The target was a thioesterase domain-containing protein from Actinomycetota, possibly a single domain of it. Its binding site comprised an exposed β-strand, an adjacent helix and nearby loops.

Target sequence: MKYTSKVYVRWADLDAFGHVNNAVYLTYAELARVDWGGKEFAPKQGSSVLVEMTVAHSEVDYLLPITKFGVDYDVNLWVESIGNTSFTMAYEVTRDGVVFAKMKTVQVMIDLAKMKSRPISENERQFLSKYLEK

Starting 92-residue minibinder: HPYGRAKVEHLKLDADEYKKAVKELKALPKDDILSLEEVMAKVLQEALKKHGIDMKVTRVVVPPLPYGLTLFEATAEKDGKIYANPLIIRDN

This is the structural model for those sequences.
């Protein structure tokens, strides 16, 4: 199953060329993933918004420059793969049927007190499996 | 067909670095955006130095998140290389 988050593109997100700055796409991915965890995981699990993780890797394919600001774009996200301590998310930034960027992030589940990786819990694995797409 | 591609290097904090960063960020008022940004810029700048990367932090953002969370994100970008250190911290 895929999830869609709305992300507001601000004028401040644009660089001097009138395009969304290349690094800002990382922020859009973070915003969308937190929205997803809070709406879809936390209500069913009763406490967590699925944020006890670090991002180990990100990549962005810039397909078309984003130039229109002051409006929402859709960030479509899903799980691409699930490992023992990590999982890969895929994202598409879209508006009006146009794909502007594709992203992937690898998250590692973390014991925040120790800053060490931990296995994905059974509840977390069941949730991630619901959004697994190939 | 992409017109560009970036692979982002995420510079991990160890436990002591993480605890120090959280302590400094939580000691500041949430509306003191400039001071919060300075702390996050320092966090990434120190991580770049630790890894022998001669780059400057180019962007810091502190957007509010839903669910009583705040994103603290610093990035350094030069010549198509991006280094990042996002932190998501529960509000008090």
């Amino acid at each position: 199953m895929k999830y869609t988050s709305k992300v507001y593109v601000r004028w401040a997100d644009l660089d001097a060329f009138g395009h969304v700055n290349n690094a800002v796409y990382l922020t859009y991915a973070e915003l969308a993933r937190v929205d997803w965890g809070g709406k879809e995981f936390a209500p069913k699990q009763g406490s967590s918004v699925l944020v006890e993780m670090t991002v180990a890797h990100s990549e962005v394919d810039y397909l078309l420059p984003i130039t229109k600001f002051g409006v929402d774009y859709d960030v479509n996200l899903w799980v691409e793969s699930i490992g023992n301590t990590s999982f890969t998310m895929a994202y598409e930034v879209t508006r009006d049927g146009v794909v502007f960027a594709k992203m992937k992030t690898v998250q590692v589940m973390i014991d925040l007190a120790k800053m060490k990786s931990r296995p994905i819990s059974e509840n977390e694995r069941q949730f991630l499996s619901k959004y697994l797409e190939k | 067909h992409p017109y560009g591609r970036a692979k982002v290097e995420h510079l991990k904090l160890d436990a002591d670095e993480y605890k120090k960063a959280v302590k400094e960020l939580k000691a500041l008022p949430k509306d003191d955006i400039l001071s919060l940004e300075e702390v996050m810029a320092k966090v990434l700048q120190e991580a770049l130095k630790k890894h022998g990367i001669d780059m400057k932090v180019t962007r810091v953002v502190v957007p509010p998140l839903p669910y009583g969370l705040t994103l603290f994100e610093a990035t350094a970008e030069k010549d198509g290389k991006i280094y990042a250190n996002p932190l998501i911290i529960r509000d008090n």

All structures and binding effects described here were predicted, not measured. The binder's first strand paired with the target's backbone at S58, V60 and Y62, while its other strands faced the target helix from A23 to V34. Each mutant was built on and compared with the reference, the best design up to that point.

## Mutant 1

A6→M, V61→M and L65→M together gave a large predicted loss. Binder A6 had paired with target V60 and touched Y62, V61 had grazed target T27, and L65 had rested on target V34. The mutant had no reliable pose from which to assign blame.

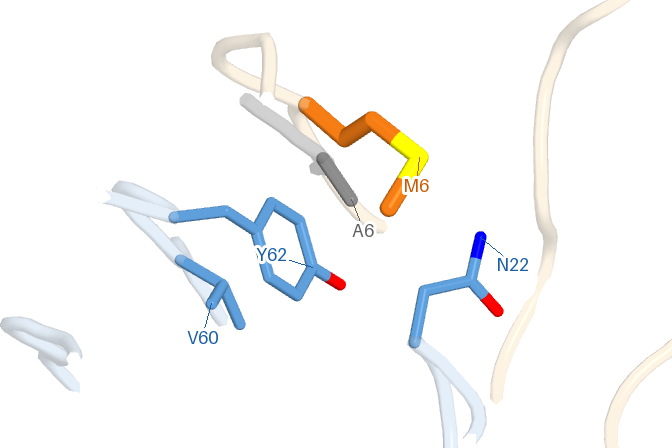
A6→M near target N22, V60 and Y62, with the old side chain gray, the new one orange and target residues blue. Each close-up shows one of several predicted models, with close polar atoms joined by dashes; some don't hold up in repeat predictions, and the text doesn't count them.

## Mutant 2

R5→L was predicted to impair binding severely. The binder's arginine had formed salt bridges with target E59 and D61. Leucine cannot pair with these acids, which probably explained why no dependable binding mode remained.

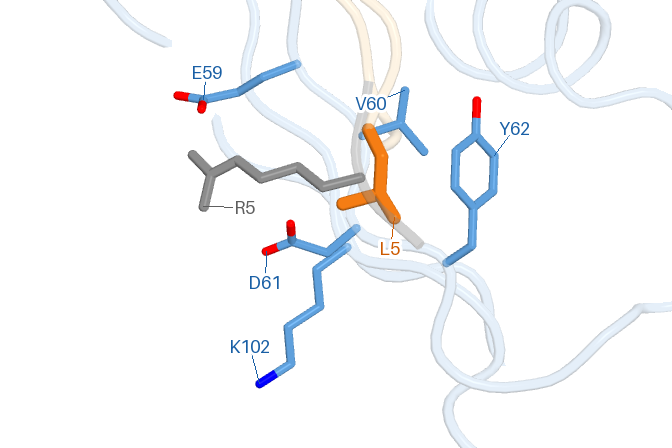
R5→L, overlaid on the reference pose, near target E59, D61 and K102.

## Mutant 3

With A6→V, L71→F and E73→L, predicted binding was greatly reduced. Binder A6 had adjoined target Y62, L71 had touched target E30, and E73 had hydrogen-bonded to target T27. The mutant could not be placed confidently, and the three effects were inseparable.

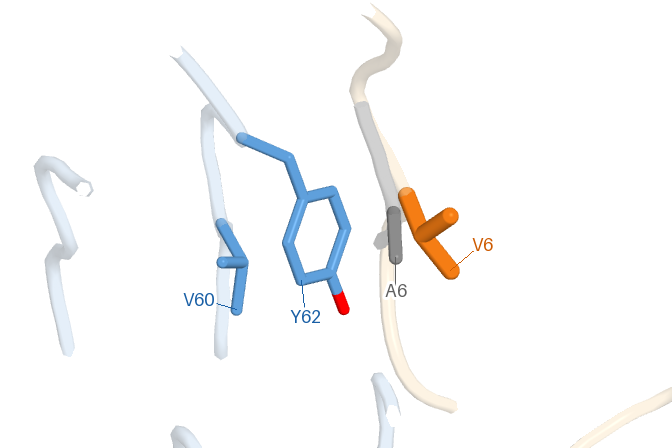
A6→V beside target V60 and Y62.

## Mutant 4

V61→M with L65→M ranked far worse. The old side chains had met target T27 and V34, and the new ones had no trustworthy placement. In this background, the pair therefore produced a large predicted loss even without A6→M.

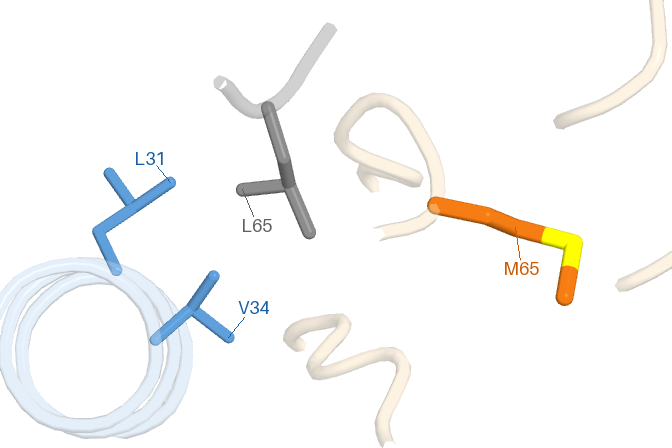
L65→M, overlaid on the reference pose, near target L31 and V34.

## Mutant 5

L69→K, T75→Y and I82→F were predicted to diminish binding sharply, leaving the pose uncertain. Binder L69 had touched target V49, while T75 and I82 had both met target A23. A charge beside valine or crowding around alanine could have been responsible.

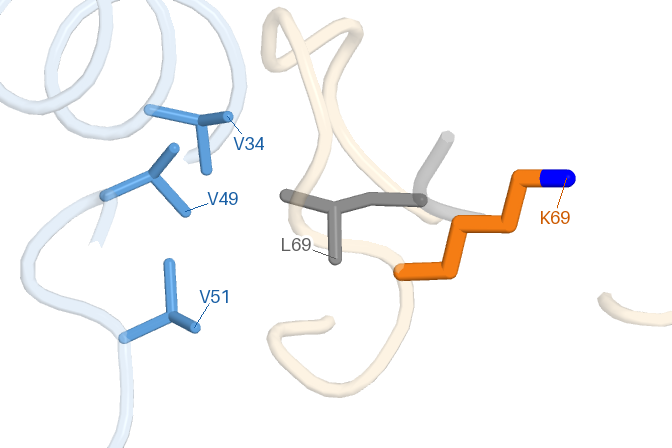
L69→K, overlaid on the reference pose, near target V34, V49 and V51.

## Mutant 6

Y18→R with P86→R gave a predicted gain and became the reference. Binder R18 kept the tyrosine's contact with target M115 and added L112. Where proline had merely touched target E30, R86 formed a salt bridge, also reaching V55 and hydrogen-bonding to the M53 backbone. These additions plausibly outweighed its proximity to positively charged target R33 and binder L69's lost contact with V49, though neither substitution was tested alone.

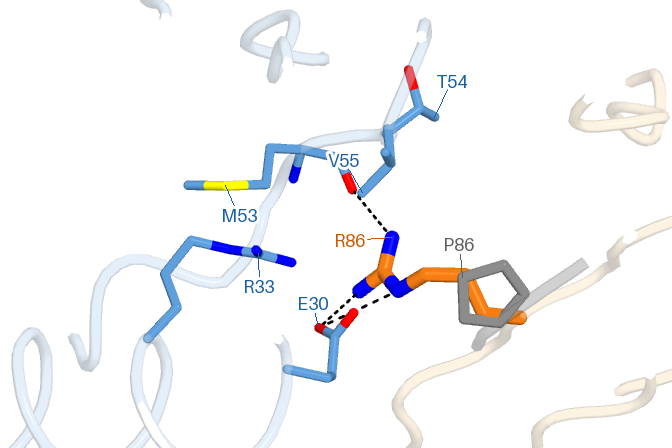
P86→R among target E30, R33, M53 and V55.

## Mutant 7

E73→M improved predicted binding and was carried forward. The glutamate had hydrogen-bonded to target T27 but sat near the like-charged E30. Methionine lay against target L26, T27 and E30, so relief of repulsion and added nonpolar contact probably repaid the lost bond. Binder R59 also gained a hydrogen bond to the target A12 backbone.

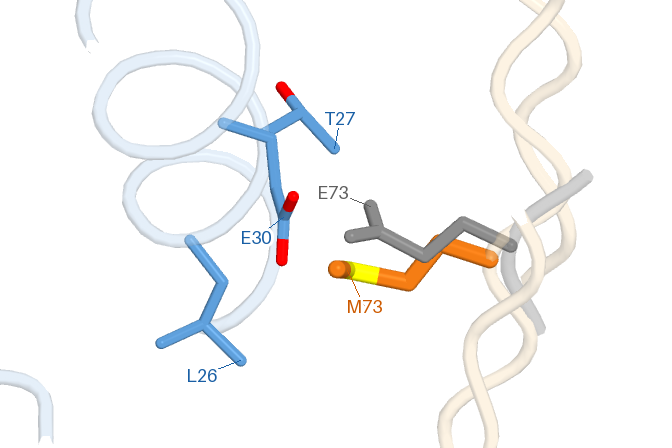
E73→M against target L26, T27 and E30.

## Mutant 8

L69→M left predicted binding essentially unchanged and was not kept. Leucine had touched target V51, and methionine reached V49 as well. Binder L65 meanwhile lost target V34, perhaps cancelling any benefit.

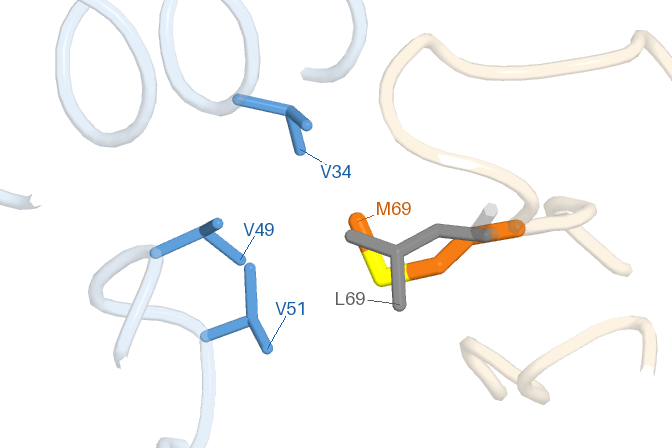
L69→M near target V34, V49 and V51.

## Mutant 9

A6→I, R18→P and L65→W ranked far worse, and the pose shifted. Binder I6 retained alanine's contacts with target V60 and Y62, but P18 lost M115, and W65 exchanged target L31 and V34 for V51. Proline may have disturbed the binder's helix, or tryptophan may have been too bulky.

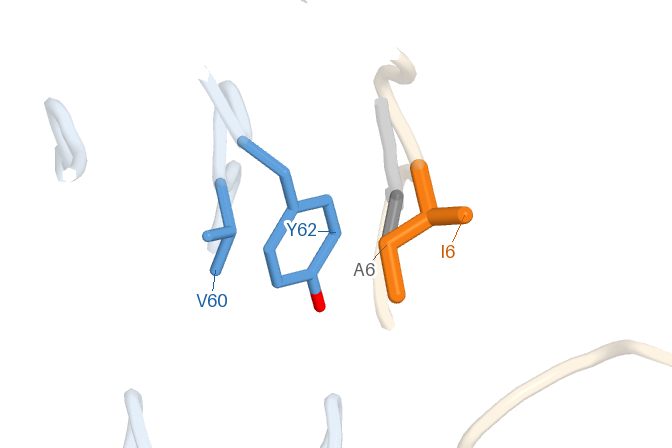
A6→I beside target V60 and Y62.

## Mutant 10

Y3→Q with I82→Y ranked about level and was set aside. Binder Y3 had paired with target Y62 and lain along L63, L64 and P65, which glutamine only skimmed. Y82 gave up target A23 and brushed N22. New backbone bonds from binder V8 and H10 to target H57 and A56 may have compensated.

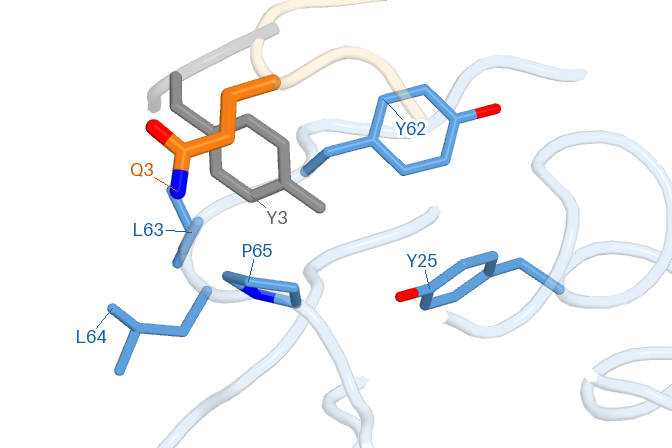
Y3→Q near target Y62, L63, L64 and P65.

## Mutant 11

L71→D brought a large predicted loss, with no credible pose. Leucine had rested against target T27 and E30. Aspartate offered less nonpolar surface and would have put a negative charge near E30, a likely source of repulsion.

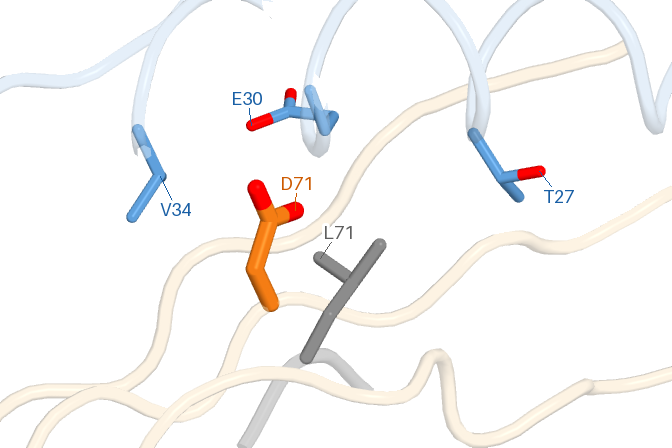
L71→D, overlaid on the reference pose, near target T27, E30 and V34.

## Mutant 12

K7→E with M73→R was predicted to impair binding. Binder K7 had hardly engaged the target, whereas E7 touched H57 but approached the like-charged E59. R73 kept target L26 and hydrogen-bonded to T27 and the A23 backbone, yet lost methionine's contact with E30. Either repulsion or poorer packing could have explained the decline.

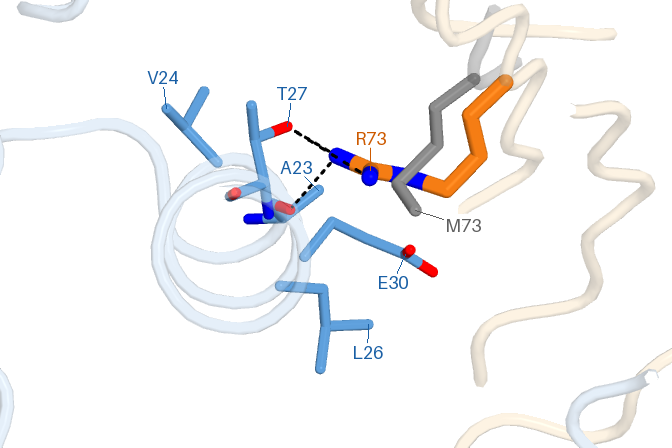
M73→R near target A23, L26, T27 and E30.

## Mutant 13

Y3→I made no appreciable difference to predicted binding and was not retained. Isoleucine preserved the backbone bond to target Y62, although its packing narrowed to L63. The ring's broader contacts appeared dispensable.

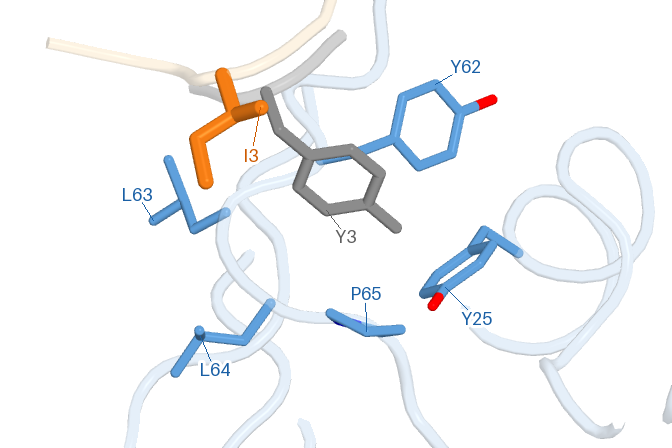
Y3→I near target Y62, L63, L64 and P65.

## Mutant 14

I82→M was predicted to boost binding and joined the reference. Both side chains touched target A23, so direct contacts did not explain the gain. Flexible methionine may have let the sheet settle: binder H10 gained a backbone bond with target A56, and R59 moved from target V24 to A23.

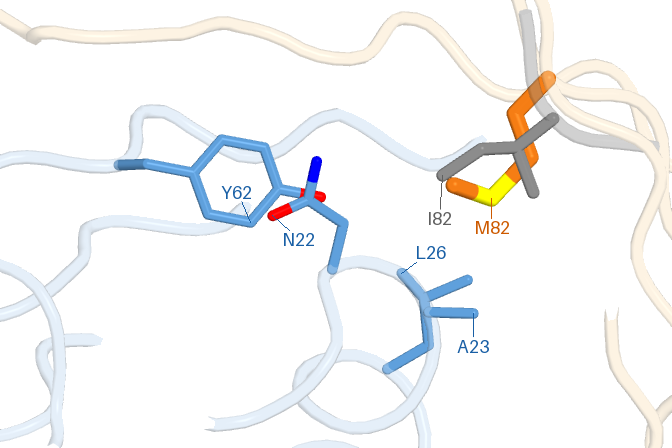
I82→M near target N22, A23, L26 and Y62.

## Mutant 15

Y3→I, tried on the updated reference, ranked about the same and was dropped. Here isoleucine reproduced tyrosine's backbone bond and its packing along target Y62 to P65, again suggesting that no ring was needed.

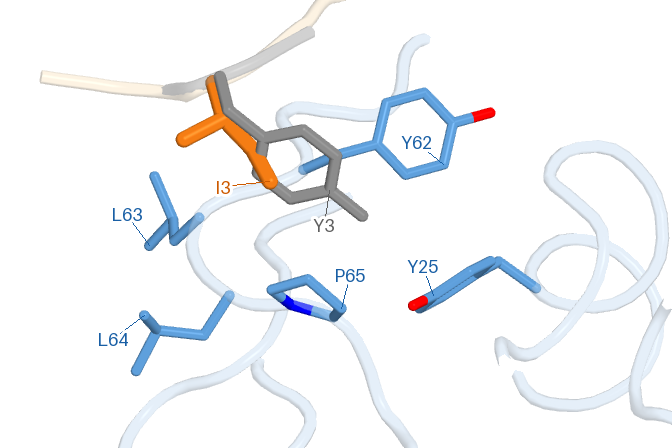
Y3→I alongside target Y62, L63, L64 and P65.

## Mutant 16

K7→I with L65→M greatly reduced predicted binding. Binder K7 had only skirted target H57 to E59, while L65 had covered target L31 and V34. No convincing pose emerged, and the old contacts did not reveal why.

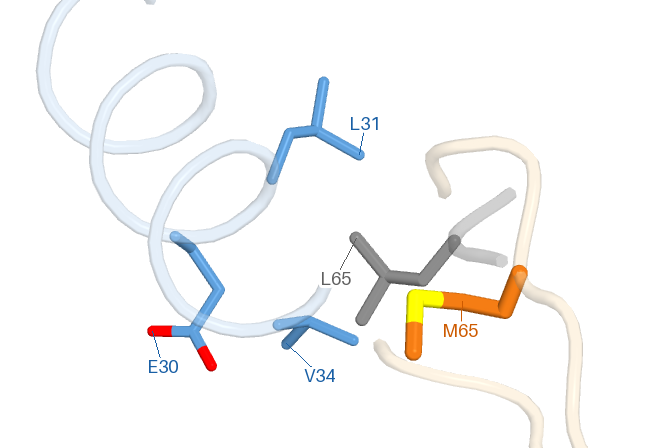
L65→M near target E30, L31 and V34.

## Mutant 17

Y3→F, L13→Q and R86→K ranked far worse, with the binding mode unresolved. Binder Y3 had lined target Y62 to P65, and L13 had grazed target M115. Lysine might not have matched R86 in engaging both target E30 and the M53 backbone, but its effect was not isolated.

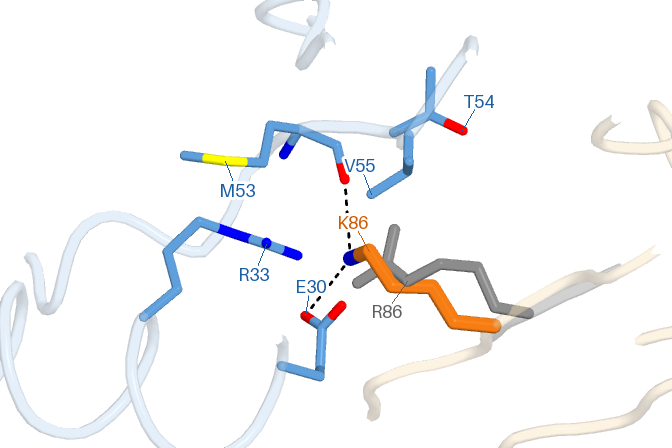
R86→K near target E30, R33, M53 and V55.

## Mutant 18

V61→M, P63→V and L65→M yielded a predicted gain and were kept. All three binder positions retained their contacts with the target helix and extended them: M61 added A23 and V24 to T27, V63 added L31 to T27, and M65 added E30 to L31 and V34.

The same methionines had ranked far worse in mutant 4. Replacing proline may have let the strand accommodate them, but the reference had also changed since then, so P63→V could not take sole credit.

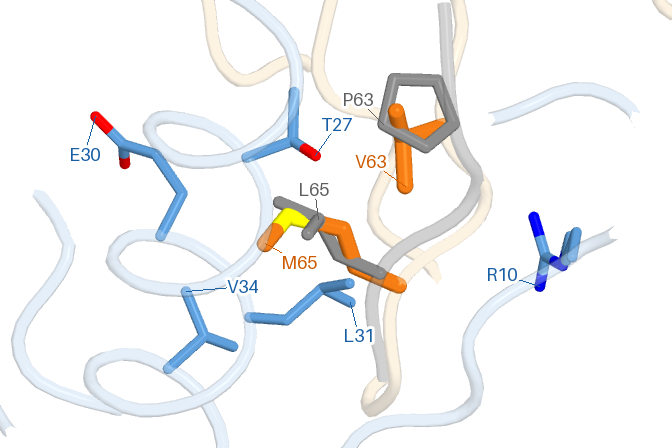
P63→V and L65→M near target T27, E30, L31 and V34.

## The resulting design

Mutant 18 was the best overall, ranking far better than the start with a confidently predicted interface. It carried Y18→R, V61→M, P63→V, L65→M, E73→M, I82→M and P86→R.

Final sequence: HPYGRAKVEHLKLDADERKKAVKELKALPKDDILSLEEVMAKVLQEALKKHGIDMKVTRVMVVPMPYGLTLFMATAEKDGKMYANRLIIRDN

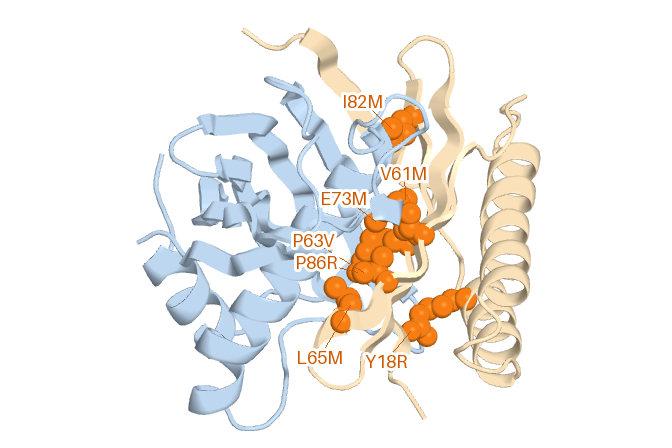
The final complex, with the target pale blue, the binder pale orange and side chains differing from the start as orange spheres.

The predictions favored a binder whose positions 3 to 8 paired with the target's exposed strand, with R5 meeting target D61. Position 3 accepted isoleucine as readily as tyrosine. Against the target helix, they favored nonpolar side chains: L71, M73, M82 and, as a set, M61, V63 and M65. Arginine at 86 suited target E30 and the M53 backbone, and was adopted together with R18, which lay against target L112 and M115.

The clearest things to avoid were an acid at binder position 71 or 73, near target E30, and replacing R5 with a nonpolar residue. Larger residues at position 6 and aromatics at 65 or 71 appeared only in combinations that ranked far worse, so they remained suspect without being individually shown to impair predicted binding.